Q: What surface of the HIT domain-containing protein does this 72-residue minibinder cover?

Target: MEDCLFCKIVNGRLHRRKIVESENILVFLDNARDVDGHMIALVKKHRVNLIDCEQELFIELMNVIRAVSLHCVENCGFDGVNLIKAEDETVEEHVSHLHFHIIPRKKQDGVDAWPLFTGAMNDLETMHQLLDMRQRTGEKSSA

Starting binder: MQQEFEHNGKEYLAVIEEDEDFYVIDLYRKRGRLIPIAAIQIGKNKVKDLASTVLEFLKKELGDNVKFELKR

Structure prediction before any mutation:
């Protein structure tokens, strides 16, 4: 908690340029300057991931992210927003604190936010069987 | 100011921001994107040499064998 990078930002031990702050939510500019307007939106309580986060708190986070996204497009001259949840934290210092990246976009800004993937290892039926949440009828078996 | 470096075959970025009263030093891992690792805020009145201060922070986070020399 106190050693968490984002908890330090929340409690004021690390300075960031804040965009929106409420009782439970904070949005701020990332210091890296890798793209114009790169923001991080987080829950102030230390929650590790989506599963660790109470539903009501997660909904509150999503409402703020939407409000920031609308602000970017309606008031700030951007054409759209990429919302990214990255789960590939460094393994050596993996202290996870639930957050999303908000990346405002302009046409022809040269940002590649969606790389080409190298291809699936499994066929679609296998992945459908594994992932399908619609059916409880049991043995609608693969093949 | 920011400066890339390599340590143990991995790529990193150090970002130094300053205000009137303090520095904020951020460490990122570069792996397809910038992944935030750690950061420290330190008052300018406690910093005699920024380059050594940044190095000390990087050693604390990555180990004493990190090789880094701030170019400014």
């Amino acid at each position: 908690m106190e050693d968490c990078l984002f908890c330090k930002i929340v409690n004021g031990r690390l300075h960031r340029r804040k965009i929106v702050e409420s009782e439970n939510i904070l949005v701020f500019l990332d210091n890296a300057r890798d793209v114009d307007g790169h923001m991080i939106a987080l829950v102030k309580k230390h929650r590790v991931n989506l599963i660790d986060c109470e539903q009501e708190l997660f909904i509150e986070l999503m409402n703020v992210i939407r409000a920031v996204s609308l602000h970017c497009v309606e008031n700030c001259g951007f054409d759209g927003v990429n919302l990214i949840k990255a789960e590939d934290e460094t393994v050596e210092e993996h202290v996870s604190h639930l957050h999303f990246h908000i990346i405002p976009r302009k046409k022809q800004d040269g940002v590649d936010a969606w790389p080409l993937f190298t291809g699936a290892m499994n066929d679609l039926e296998t992945m459908h069987q594994l992932l399908d949440m619609r059916q409880r009828t049991g043995e609608k078996s693969s093949a | 100011m920011q400066q890339e470096f390599e340590h143990n075959g991995k790529e990193y970025l150090a970002v130094i921001e300053e205000d009137e009263d303090f520095y904020v030093i951020d460490l990122y891992r570069k792996r397809g994107r910038l992944i935030p690792i750690a950061a420290i805020q330190i008052g300018k009145n406690k910093v005699k040499d920024l380059a050594s201060t940044v190095l000390e922070f990087l050693k604390k986070e990555l180990g004493d064998n990190v090789k880094f020399e701030l170019k400014r």

A: The binder's strands lie mostly against target loops: L14 to R17, D30 to D34, and the acidic stretch around D88 and E93. They also reach F6 on a helix. All the structures and binding effects here come from computation, not measurement.

Q: The first mutant combines Q2R, V24T and Y28W. Binder Q2 grazes target A32, V24 grazes H15, R16 and N31, and Y28 hydrogen-bonds to D30 and the A32 backbone. Is it predicted to out-bind the starting design, our baseline?

A: No, it falls short. Binder R2 bonds to the target's A32 backbone, but T24 makes only slight contact, and W28 rests on N31 and A32 without tyrosine's hydrogen bonds. Binder F22 also leaves target H15. The missing hydroxyl may matter, though the three substitutions share the result.

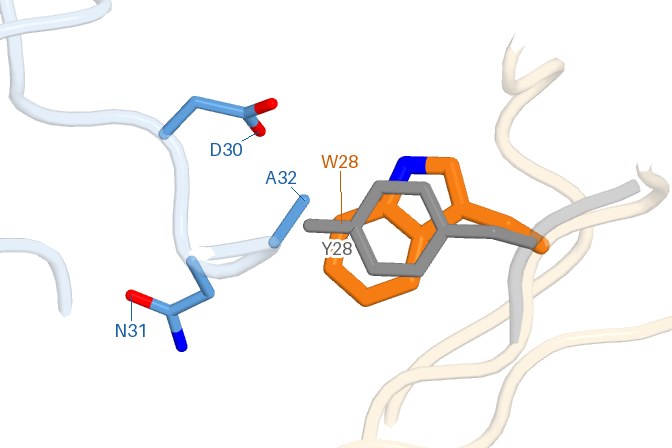
Y28W beside target D30, N31 and A32, with the old side chain gray, the new one orange and target residues blue. Only one of the repeated predictions is pictured each time, with dashes for its possible hydrogen bonds; the description keeps to bonds found in a majority of the models.

Q: Next come K10S, Y28W and L34I. Binder K10 forms a salt bridge with target E92, Y28 bonds to D30, and L34 leans on D34. Where does this mutant stand in predicted binding?

A: Far behind the baseline. It has no reliable modelled pose, so contacts cannot explain the drop. Both mutants with Y28W lose, which casts suspicion on it without isolating it.

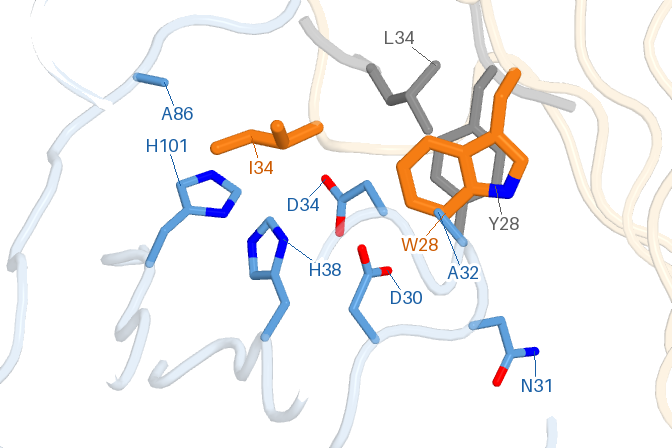
L34I and Y28W near target D30, N31, A32 and D34.

Q: Binder D19 sits in a loop, with no stable hold on the target. Is predicted binding impaired by D19E?

A: Not at all; it's enhanced, and D19E joins the baseline. E19 lies against target H15 and takes over a salt bridge to target R17 from binder E17. Binder R31 also gains a hydrogen bond to target T90. Glutamate's extra methylene probably lets the same charge reach farther.

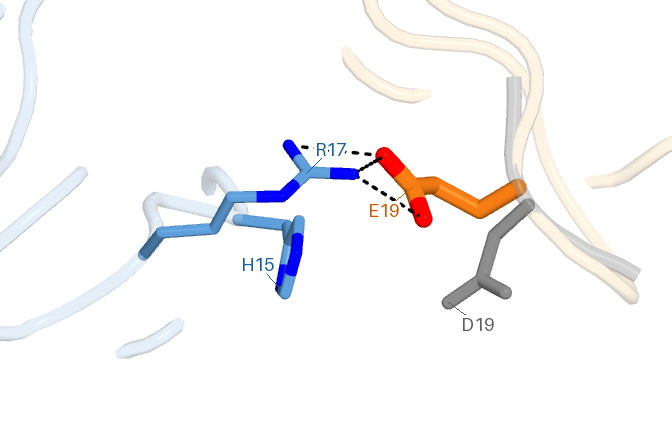
D19E beside target H15 and R17.

Q: Binder F22 rests on target H15, R31 bonds to D88 and T90, and P36 brushes L5, F6, E93 and V95. What is the computed verdict on F22M, R31M and P36E: tighter, looser or the same?

A: Looser. M22 hardly reaches target H15, and M31 trades its polar bonds for contact with V91. E36 forms a salt bridge with target R16 but also sits near the negative D30. Lost contacts and charge repulsion could both contribute.

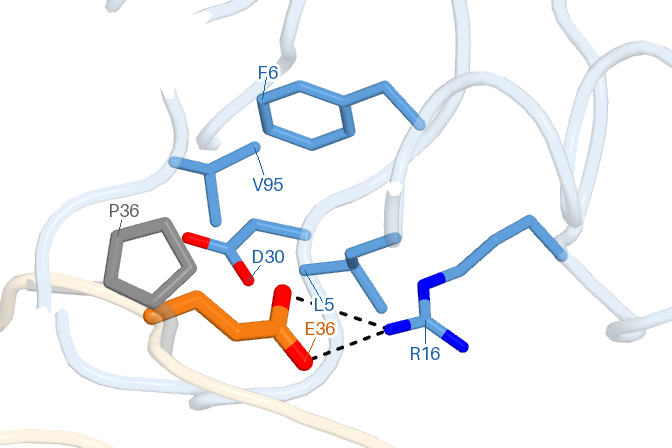
P36E among target L5, F6, R16, D30 and V95.

Q: Binder K48, in a loop, makes no lasting target contact. Can the K48D mutant out-bind the baseline in the predictions?

A: No, it roughly ties, and K48 stays. D48 finds no partner either, which probably explains why reversing the charge matters so little.

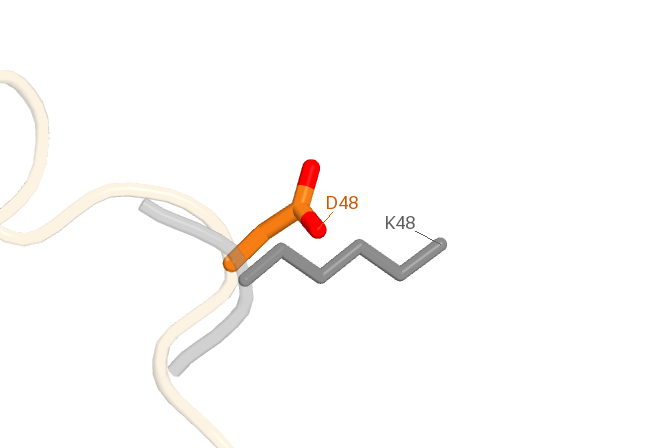
K48D, with no target residue near enough to draw.

Q: Binder E17 touches target N31, E19 pairs with R17, and both E19 and F22 touch H15. Where do the predictions place E17P, E19K and F22L together?

A: Behind the baseline. P17 still touches target N31 and K19 hydrogen-bonds to H15, but the salt bridge is gone and L22 loses contact. Lysine is a poor charge match for target R17, and proline may strain the binder's strand; their effects cannot be separated here.

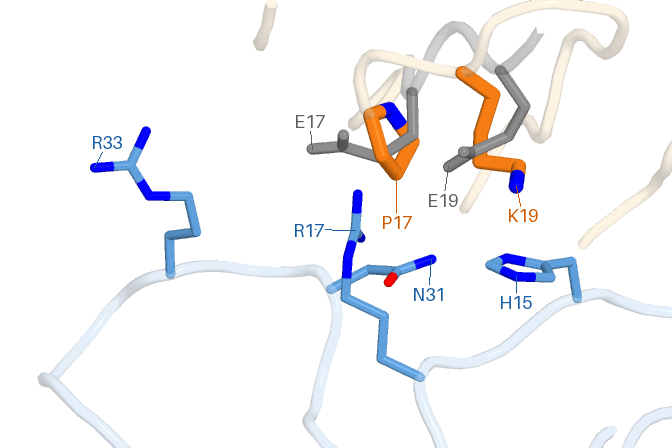
E19K and E17P near target H15, R17, N31 and R33.

Q: Take binder F22 alone, with its ring against target H15. Is modelled binding impaired by F22Y?

A: Yes, impaired. Y22 keeps that contact and adds a hydrogen bond to H15, while binder E17 slips off target N31. The contacts don't clearly explain the loss, but an added hydrogen bond evidently guarantees nothing.

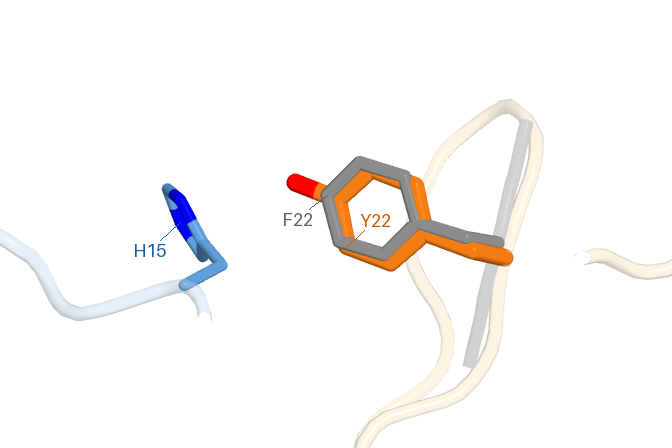
F22Y beside target H15.

Q: Binder E19 engages target H15 and R17, while A38 just brushes L5. Are E19Y and A38F together predicted to bind tighter, looser or the same?

A: Much looser. Y19 bonds to target H15 but cannot form a salt bridge, and binder E17 pairs with target R17 again. F38 finds no steady contact, and binder R31 and L34 lose their holds on target T90 and D34. Either the lost charge or the added bulk may unsettle the fit.

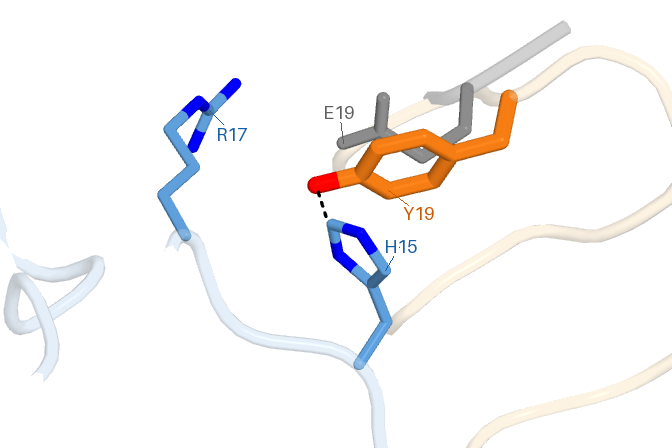
E19Y beside target H15 and R17.

Q: Binder D26 bonds to target R16 and N31, L34 leans on D34, and I37 on E93. Is a mutant with D26E, L34H and I37T expected to out-bind the baseline?

A: No, it falls far short. E26 keeps both bonds, and H34 hydrogen-bonds to target D30 and D34 while touching H38 and H101. However, binder Y28 loses its bonds to target D30 and A32, and T37 makes only glancing contact. Histidine may be displacing Y28 from D30, though no substitution is isolated.

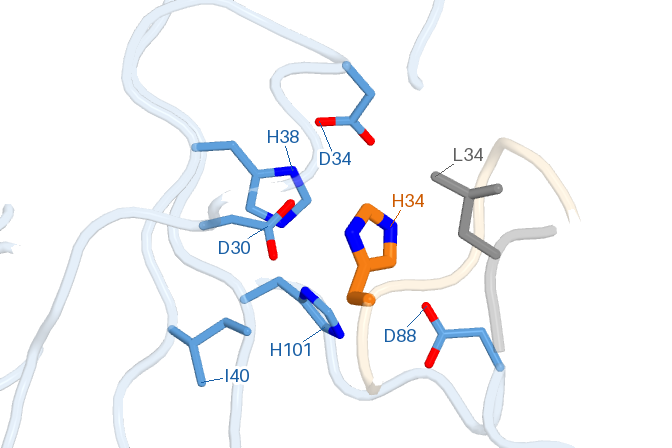
L34H near target D30, D34, H38 and H101, with the old binder laid onto the new pose.

Q: Binder Y12, on the second strand, has no consistent target contact. Where does Y12F stand in predicted binding?

A: About level with the baseline, so Y12 stays. F12 has no consistent contact either, suggesting the hydroxyl matters little. Binder R31 loses its hydrogen bond to target T90 at no evident cost.

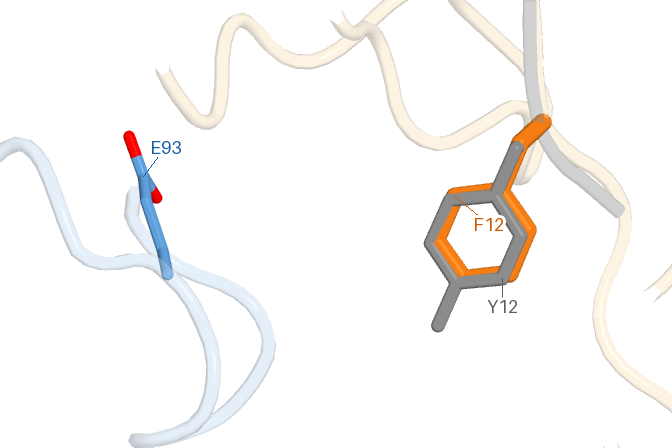
Y12F near target E93.

Q: Binder Q2 skims target N31, A32 and R33, N8 has no steady partner, and E17 touches N31. Do Q2R, N8D and E17M together impair predicted binding?

A: No, they enhance it, and all three enter the baseline. R2 hydrogen-bonds to the target's A32 backbone, M17 keeps the N31 contact, and D8 has no partner. Binder V15 leaves target N31. Arginine's reach may help, and position 17 may no longer need a charge now that E19 serves target R17. Yet R2 makes the same bond in the first, losing mutant, so it cannot take sole credit.

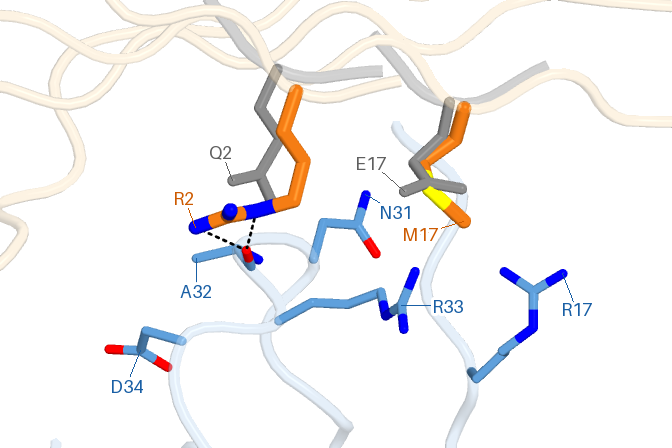
Q2R and E17M near target R17, N31, A32, R33 and D34.

Q: The binder's own R33, in a loop, lies on target A86 and forms a salt bridge with D88. What is the predicted verdict on R33A?

A: Looser. A33 loses both contacts, and although binder V15 returns to target N31, that does not compensate. This single substitution suggests that a long, positive side chain suits the acidic loop.

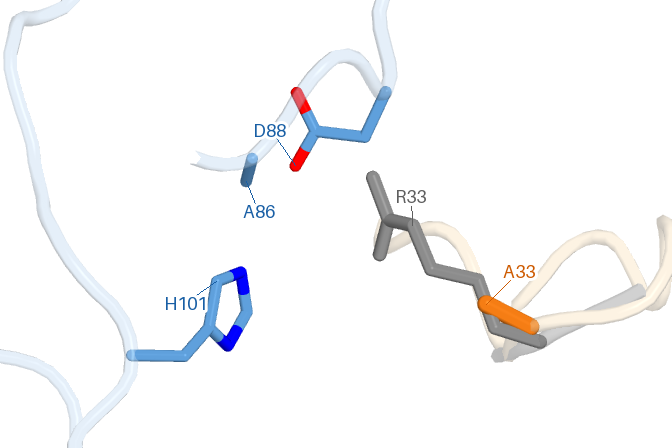
R33A near target A86, D88 and H101.

Q: On the fourth strand, binder L34 touches target D34 and I37 touches E93. Can L34Y with I37L out-bind the baseline, as modelled?

A: Yes, it can, and both are carried forward. Y34 spans target A32 and D34, while L37 keeps the E93 contact. Binder Y28 adds a bond to the target's N31 backbone, and binder R29 settles against target V91. The broader ring and reshaped aliphatic side chain may seat the strands better, but their shares are unknown.

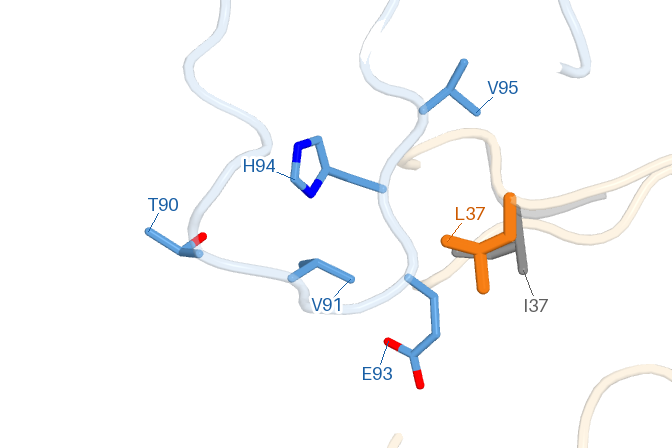
I37L among target T90, V91, E93, H94 and V95.

Q: Binder K10 now only brushes target E93, and L13 brushes A32. Where does the mutant with K10Y and L13F stand in the predictions?

A: Behind the baseline. F13 presses on target A32, while Y10 has no stable contact. Binder R2 gains a bond to the target's R33 backbone, but binder Y28, R29 and R31 lose contacts with the target's N31 backbone, V91 and T90, respectively. Extra bulk may shift the binder out of place.

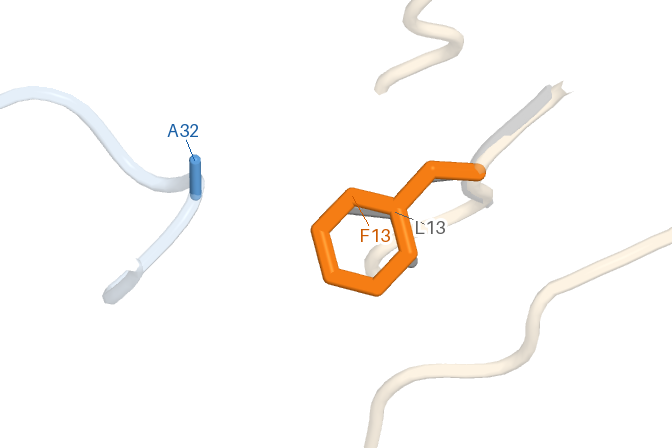
L13F beside target A32.

Q: Binder R33 holds target A86 and D88, and Y34 covers A32 and D34. Is computed binding impaired by R33N with Y34F?

A: Yes, impaired. N33 loses both partners, and F34 keeps only target D34. Binder I35 also leaves target D88, while R29 swaps V91 for a salt bridge with E93. Given R33A, losing arginine is a plausible cause, so the value of the tyrosine hydroxyl remains unclear.

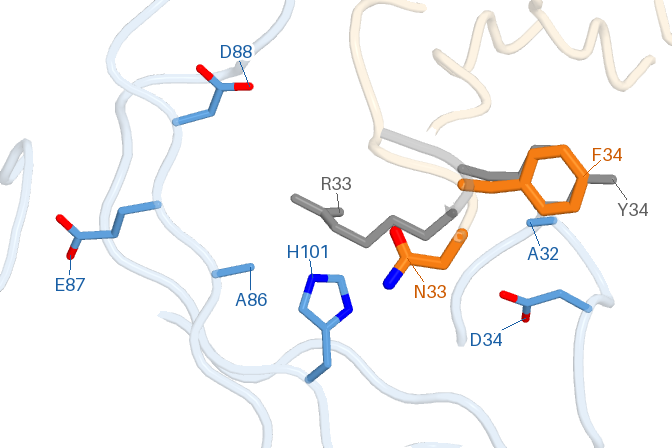
Y34F and R33N near target A32, D34, A86 and D88.

Q: Binder E19 rests on target H15 and pairs with R17. Give a predicted verdict on E19D: tighter, looser or the same?

A: Looser. D19 scarcely touches target H15 and loses the salt bridge. This mirrors D19E and supports the inference that the position needs length as well as negative charge.

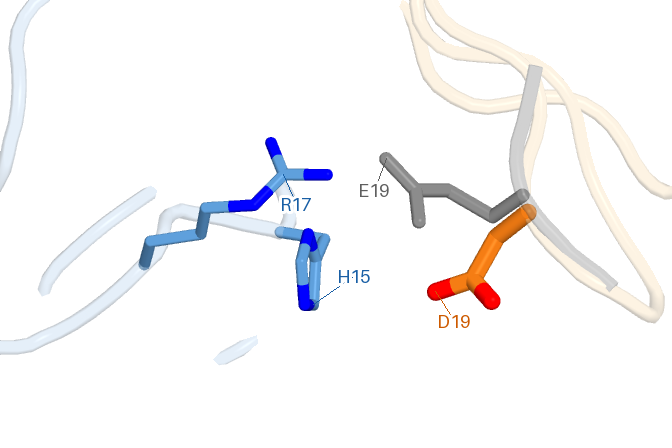
E19D beside target H15 and R17.

Q: Which design comes out best overall?

A: The baseline carrying Q2R, N8D, E17M, D19E, L34Y and I37L. It has a confidently modelled interface and is predicted to bind far better than the start.

Final binder: MRQEFEHDGKEYLAVIMEEEDFYVIDLYRKRGRYIPLAAIQIGKNKVKDLASTVLEFLKKELGDNVKFELKR

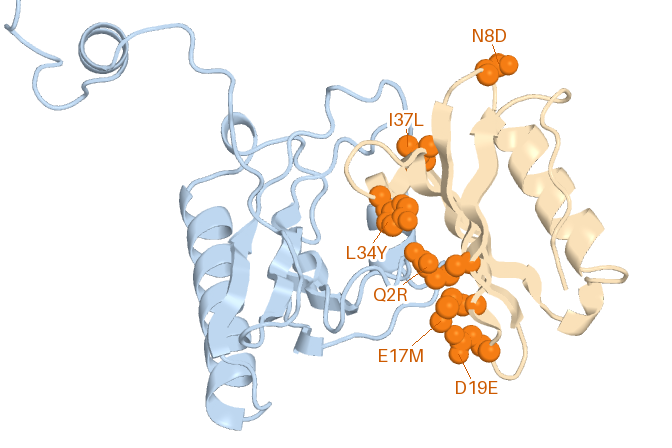
The final complex, with the target pale blue, the binder pale orange and the changed side chains as orange spheres.

Q: What does this target want from a binder?

A: The predictions favor complementary charges with enough reach: glutamate at binder position 19 for target H15 and R17, and arginine at 33 for target A86 and D88. Single substitutions support both, along with phenylalanine over tyrosine at 22, against target H15.

Other preferences rest on contacts and combined substitutions. Around target D30 to D34, the favored design has hydrogen bonds from binder R2 and Y28 and the broad ring of Y34, while binder D26 links target R16 and N31. Binder R29, R31, I35 and L37 cover the target loop from D88 to E93, and A39 and Q41 rest on target L14.

The predictions argue against shortening binder E19 or R33 and, less certainly, against removing their charges, disturbing Y28's hydrogen bonds or adding bulky rings at 13 and 38. The substitutions tried at binder positions 12 and 48 make little difference, and a new hydrogen bond offers no assured gain, especially when established contacts give way.